A minibinder for a ribosomal protein acetyltransferase

The target was the [ribosomal protein bS18]-alanine N-acetyltransferase of Ferrimonas aestuarii. The site lay mainly on its beta strands and adjoining loops, where hydrophobic side chains sat among charged ones. The binder was a helical protein of 93 residues. Every structure and binding outcome described here was computed, and none was measured.

Target sequence: MGNVVETIMNIEFFPFEQFPMAALLEIESACHPFPWTEAVLSGCQGQGYDFVVAAIKGKPIGYYITHRVLDEATLMNICVHPNHQGKGYGGQLLQNALERLKRHSITHCFLEVRASNKGAGALYQKLGFLLIDKRKGYYRTNGEREDALVMSLQLQ

Starting binder: MSREAELAEVLVERWERNPDSLALQRQFFFFLLRQLSAAGVSSSSAESYGQPDSEEELARAGERIAAEVRRHLPELADAAERARRLLRERYGR

At the outset, the binder's first helix lay along the target's His67 to Glu72 segment. Its second helix reached from target Val40 and Tyr49 past Thr74 and Phe110 to Asp133, and a binder loop approached target Trp36 and Tyr138 to Arg140. Each mutant was made from, and compared with, the working design, meaning the best one up to that point.

Binding with Arg3Leu was predicted to worsen greatly. Arg3, in the first helix, had formed a salt bridge with target Asp71, which leucine could not replace. Losing that pairing may have been the cause, but the mutant could not be placed reliably on the target, so its contacts were unknown. The starting design was retained.

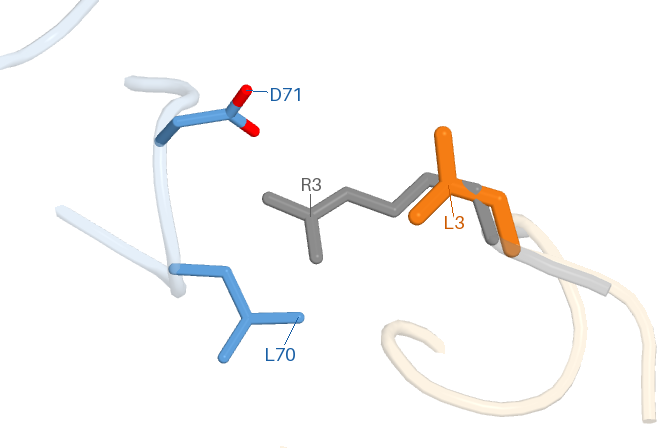
Arg3Leu, laid onto the earlier pose, with the old side chain gray, the new one orange, and target Leu70 and Asp71 blue. The close-ups each come from a single predicted structure, whose polar contacts are dashed; some don't hold up in repeat predictions, and the text doesn't count them.

The predicted affinity of the Phe30Leu/Pro52Val mutant went down, and it was discarded. In the second helix, Phe30 had only grazed target Glu112, Arg135 and Tyr138, whereas leucine rested against Tyr138. In the loop, Pro52 had lain against target Trp36 and made a backbone hydrogen bond to Arg140, but valine found no lasting partner. Binder Gln27 and Gln51 also lost hydrogen bonds to target Thr74 and Arg114, although Gln51 gained a backbone bond to target Arg145. Neither mutation could be blamed alone.

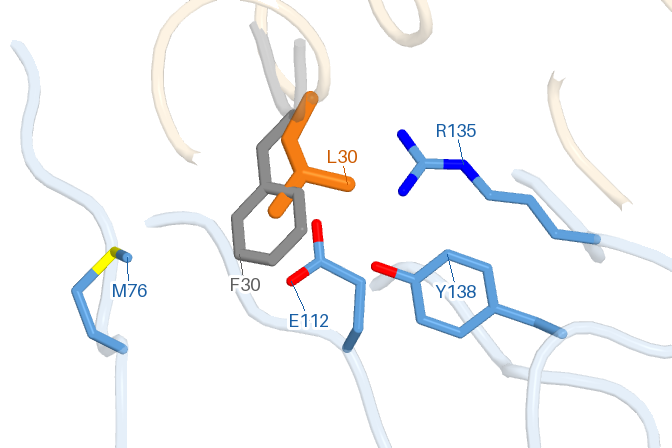
Phe30Leu with target Met76, Glu112, Arg135 and Tyr138.

Tighter binding was computed for Glu47Tyr, which entered the working design. At this loop position, glutamate and tyrosine alike made only marginal contact with target Tyr138. Elsewhere, binder Phe30 settled against target Val150. The benefit may have been indirect, since the contacts of the mutated residue did not explain it.

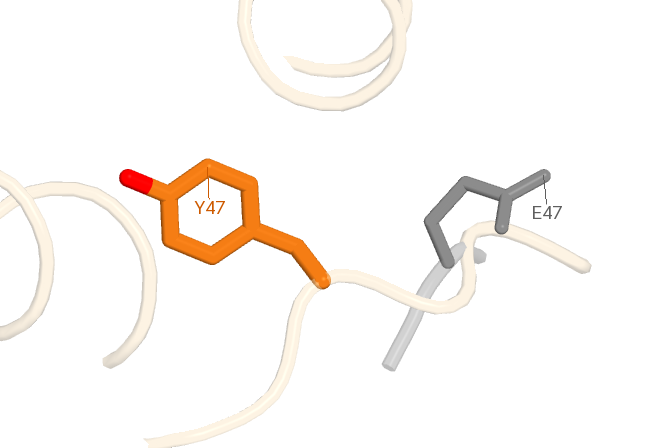
Glu47Tyr, with no target residue near enough to be drawn.

For binding to the target, Leu11Gln/Arg34Asn was predicted to be highly detrimental, and it was not kept. Gln11, in the first helix, preserved leucine's contact with target Val69. In the second helix, Arg34 had paired with target Glu72 and leaned on Phe110, while the shorter asparagine hydrogen-bonded to Arg135 instead. Binder Phe30 left target Thr74, Phe110 and Val150 for Tyr138, and binder Tyr49 met target Trp36. The lost salt bridge and packing offered a likely explanation, although the mutations were not tested separately.

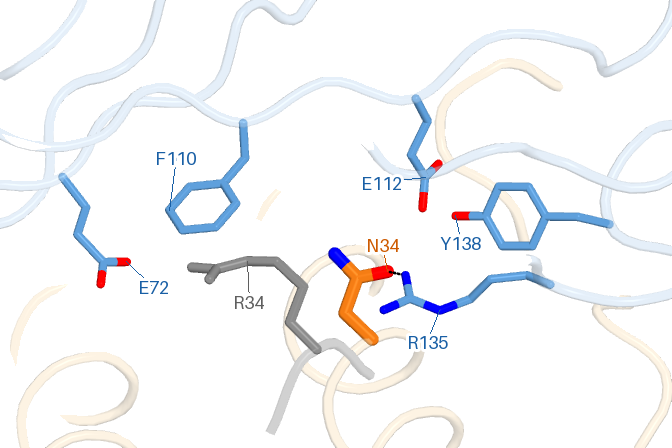
Arg34Asn with target Glu72, Phe110, Glu112, Arg135 and Tyr138.

With Leu7Lys, the complex was expected to form more readily, and the mutation was carried forward. Leu7, in the first helix, had packed against target Val69, Leu70 and Glu72. Lysine kept that packing and added salt bridges to Asp71 and Glu72. It probably suited the spot because its hydrocarbon stem could stand in for leucine while its charged tip reached the acids. Binder Phe31 also gained contact with target Glu72, while binder Val10 lost touch with Leu70.

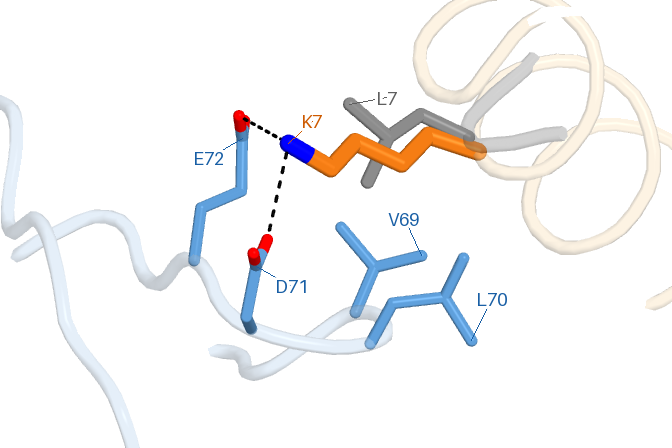
Leu7Lys with target Val69, Leu70, Asp71 and Glu72.

Modelled binding with Gln27Asp held about level, so the working design did not change. Gln27, in the second helix, had touched target His67 and hydrogen-bonded to Thr74. Aspartate bonded instead to the target's Tyr49 and His67 and lay against Met76. Binder Ala23 gained contacts while Phe30 and Phe31 lost some, suggesting an even exchange.

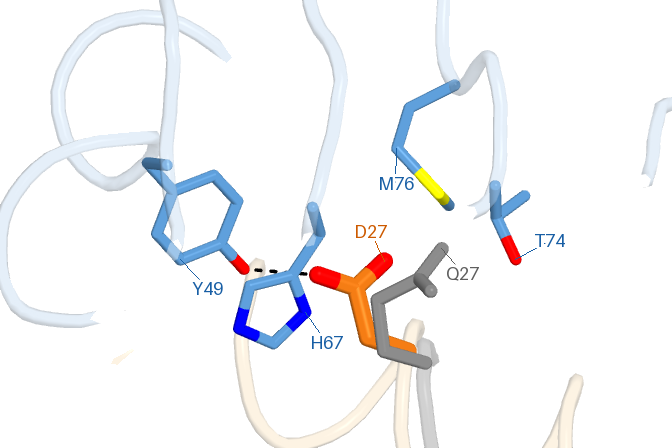
Gln27Asp with target Tyr49, His67, Thr74 and Met76.

The predicted affinity of the Ser21Asn mutant was essentially flat. This loop serine had scarcely reached target Gly43, whereas asparagine packed there and hydrogen-bonded to the backbone. Binder Ala23 met target Cys44, but binder Phe30 lost Val150. A new hydrogen bond often earns little because it replaces bonds to water, which may have applied here. Serine was retained.

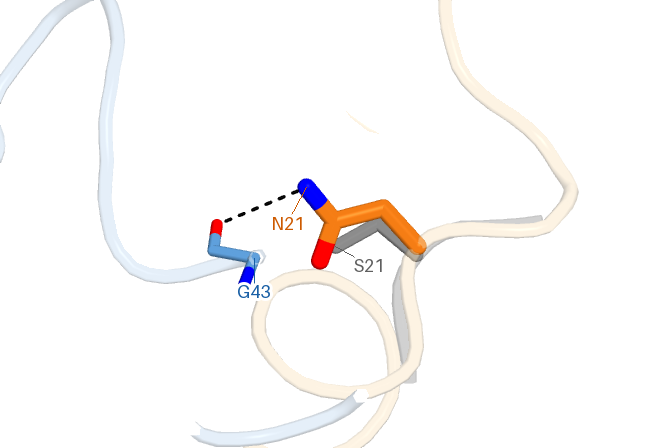
Ser21Asn beside target Gly43.

Much weaker binding was computed for Arg14Thr/Phe30Glu, which was rejected. Arg14, in the first helix, had lain against target Gln47 and hydrogen-bonded to His67 and the Arg68 backbone, whereas threonine hardly reached His67. Phe30 had occupied a patch formed by target Thr74, Phe110, Glu112 and Val150. Glutamate there gained a salt bridge to Arg135 and a hydrogen bond to Tyr138, but gave up hydrophobic packing and brought its negative charge close to Glu112. Binder Lys7 also slipped off target Val69. Either mutation, or both, could have caused the decline.

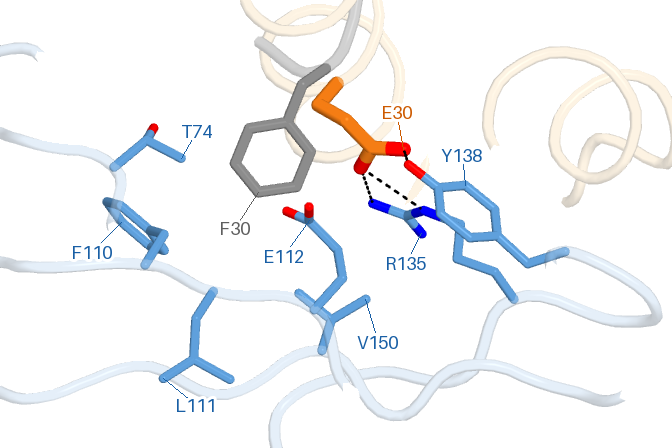
Phe30Glu among target Thr74, Phe110, Leu111, Glu112, Arg135, Tyr138 and Val150.

For predicted binding, Arg3Asn/Pro52Leu was about neutral, and it was not adopted. Asn3 gave up arginine's salt bridge to target Asp71 and its packing against Leu70. Pro52 by then only brushed target Arg140, and leucine made no stable contact. The contrast with Arg3Leu suggested that binder Lys7, now paired with Asp71, had made Arg3 less necessary. Alternatively, the position may simply have tolerated a polar residue better than a hydrophobic one.

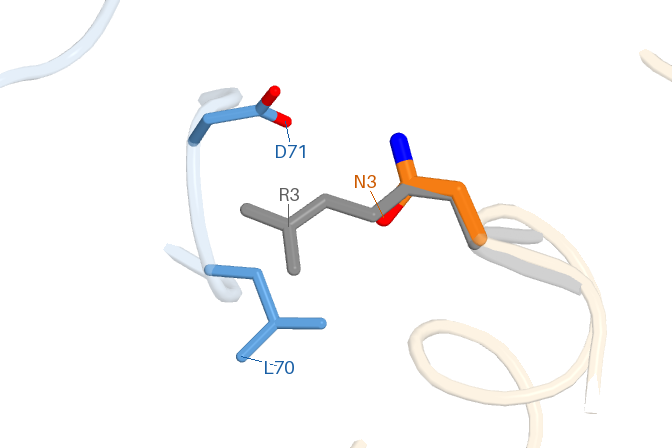
Arg3Asn with target Leu70 and Asp71.

When the binder carried Leu11Tyr/Gln27Leu, its complex was predicted to form more readily, and both mutations joined the working design. Leu11 had contacted target Val69, while tyrosine also reached His67 and Glu72 and hydrogen-bonded to the latter. Leu27 gave up glutamine's hydrogen bond to target Thr74 but fitted against His67, Thr74 and Met76. Binder Val10 regained target Leu70, and binder Leu24 met His67. Fuller packing by both helices around His67 was a plausible cause, though the share of each mutation remained unknown.

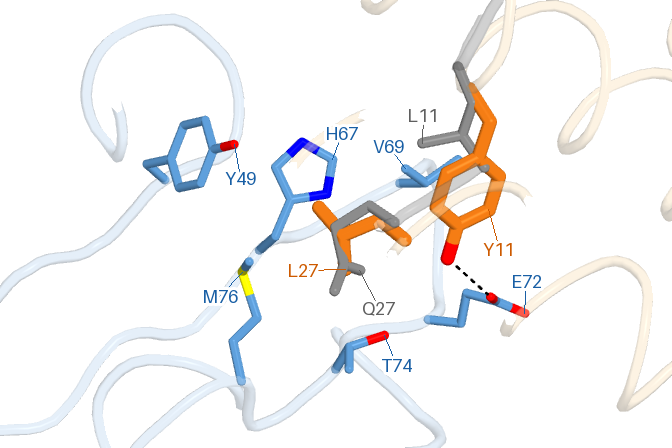
Leu11Tyr/Gln27Leu with target Tyr49, His67, Val69, Glu72, Thr74 and Met76.

Binding with Tyr49Leu, in the binder's loop, was predicted to hold. The tyrosine had no persistent target contact at this stage, whereas leucine rested on target Tyr138. Binder Arg17 also gained a hydrogen bond to target Gln47. These additions brought no clear advantage, and tyrosine stayed.

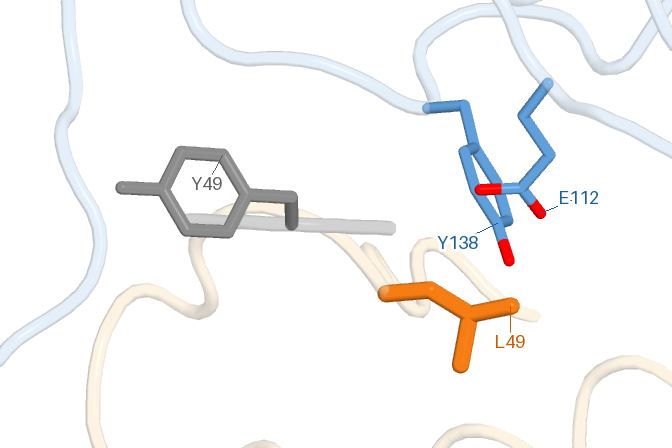
Tyr49Leu, with the old binder laid onto the new pose, near target Glu112 and Tyr138.

The Gln51Trp mutant showed little change in predicted affinity and was set aside. The loop glutamine had skimmed target Tyr138, Tyr139 and Arg140. Tryptophan packed against the target's Phe34 and Trp36 and hydrogen-bonded to the Phe34 backbone, while binder Phe30 lost target Arg135. The cost of holding a loop in place may have offset the new contacts.

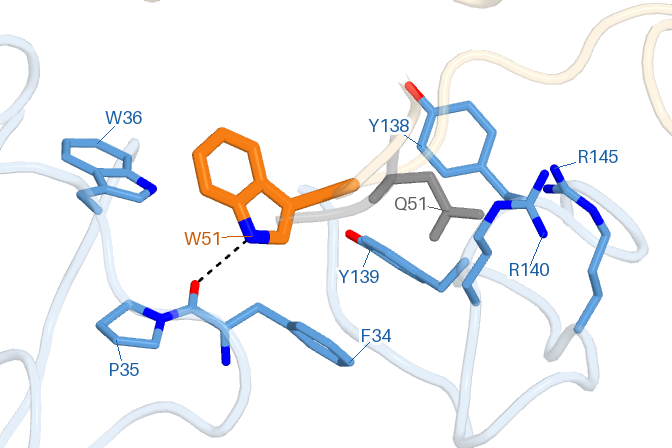
Gln51Trp with target Phe34 to Trp36, Tyr138 to Arg140, and Arg145.

Essentially unaltered binding was computed for Ser37Lys. In the second helix, serine's hydrogen bond to target Asp133 became a salt bridge with added packing, and binder Gln51 and Asp53 picked up polar contacts with target Arg145. Asp133 appeared to be served about as well by a neutral partner as by a charged one, and serine was kept.

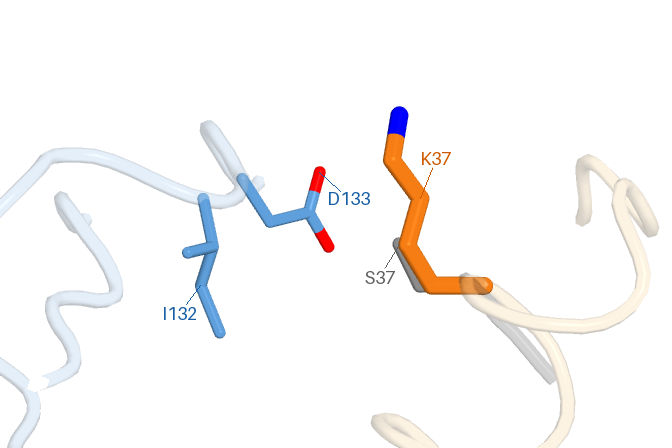
Ser37Lys with target Ile132 and Asp133.

For binding to the target, Leu33Val was modelled as neutral, and it was not carried forward. Both side chains lay against target Arg135 from the second helix, although binder Phe30 lost its own contact with that arginine. The smaller residue apparently sufficed.

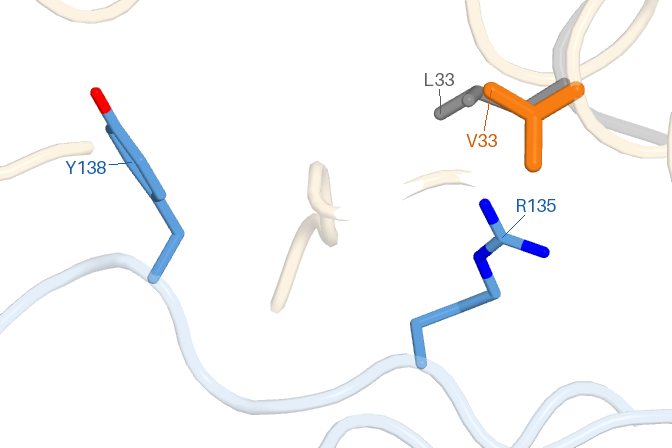
Leu33Val with target Arg135 and Tyr138.

With Ala46Gly, the complex was expected to form about as readily as before. Neither residue at this loop position engaged the target consistently, so the methyl group probably contributed little. Binder Phe30 again lost target Arg135 without evident cost. The working design kept alanine.

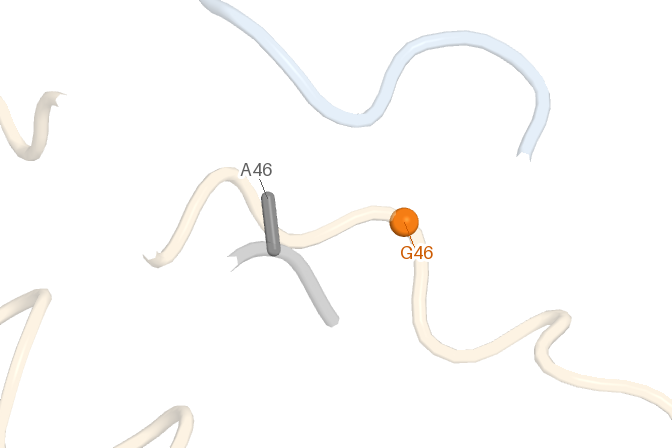
Ala46Gly, with the old binder laid onto the new pose and no target residue near enough to be drawn.

Predicted binding with Leu33Asp/Asp53Gln held steady, and neither mutation was kept. Asp33 preserved the packing against target Arg135 and added a salt bridge to it. In the loop, Gln53 lost aspartate's salt bridge to target Arg140 and found no replacement. A gain and a loss may have cancelled, or neither pairing may have mattered much.

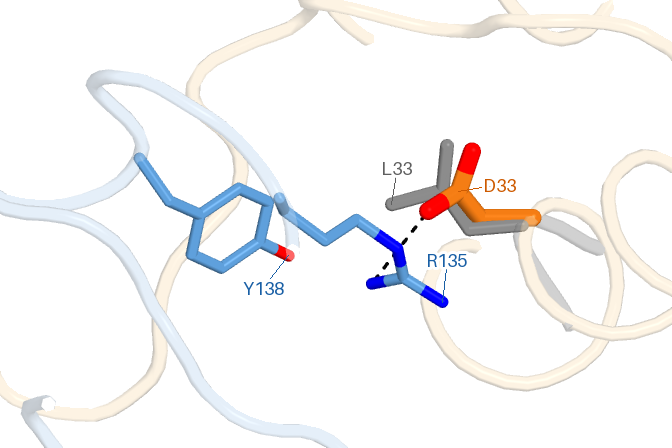
Leu33Asp with target Arg135 and Tyr138.

The computed affinity of the Leu33Glu mutant stayed level, so leucine remained. Glutamate likewise packed against target Arg135 and formed a salt bridge with it, while binder Arg14 and Arg17 gained contacts with target His67 and Gln47, respectively. Because binder Asp53 was left in place this time, the result suggested that pairing a charge with Arg135 was itself worth little, perhaps because both groups had to shed water.

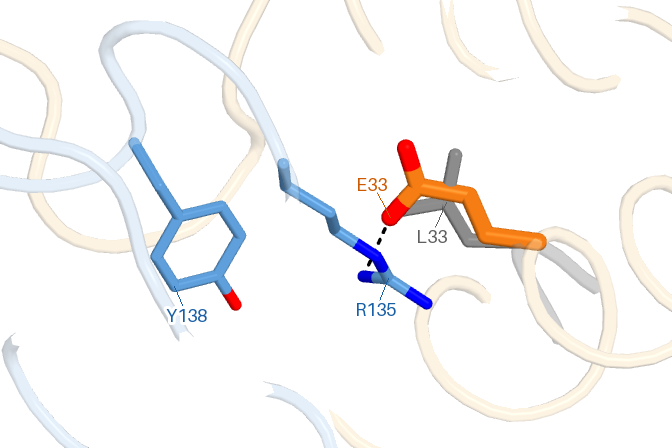
Leu33Glu with target Arg135 and Tyr138.

The best design overall carried Leu7Lys/Leu11Tyr/Gln27Leu/Glu47Tyr. It was predicted to bind far better than the starting design, and its interface was modelled with confidence.

Final binder: MSREAEKAEVYVERWERNPDSLALQRLFFFFLLRQLSAAGVSSSSAYSYGQPDSEEELARAGERIAAEVRRHLPELADAAERARRLLRERYGR

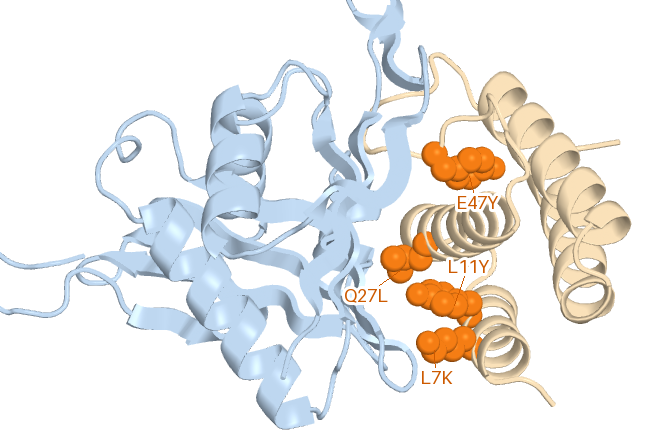
The whole final complex, with the target pale blue, the binder pale orange and the side chains that differ from the start as orange spheres.

The predictions favored an interface carried by the binder's first two helices. Along the target's His67 to Glu72 segment, they favored side chains that combined packing with a polar tip: lysine at binder position 7 for Asp71 and Glu72, tyrosine at 11 for His67, Val69 and Glu72, and arginine at 14 for His67 and the Arg68 backbone. In the second helix, they favored leucine at 27 against target His67, Thr74 and Met76, phenylalanine at 30 over Phe110 and Val150, and arginine at 34 for Glu72. The evidence for positions 11, 14, 27, 30 and 34 came largely from paired mutations. Tyrosine was also preferred at loop position 47, for no evident reason at the interface.

The changes to avoid, by these predictions, were leucine at binder position 3, at least without Lys7, and combinations that shortened Arg14 or Arg34 or removed the Phe30 ring, particularly with an acid placed beside target Glu112. Extra salt bridges from positions 33 and 37, and extra loop contacts from 21, 49 and 51, were tolerated but brought no clear gain in predicted binding.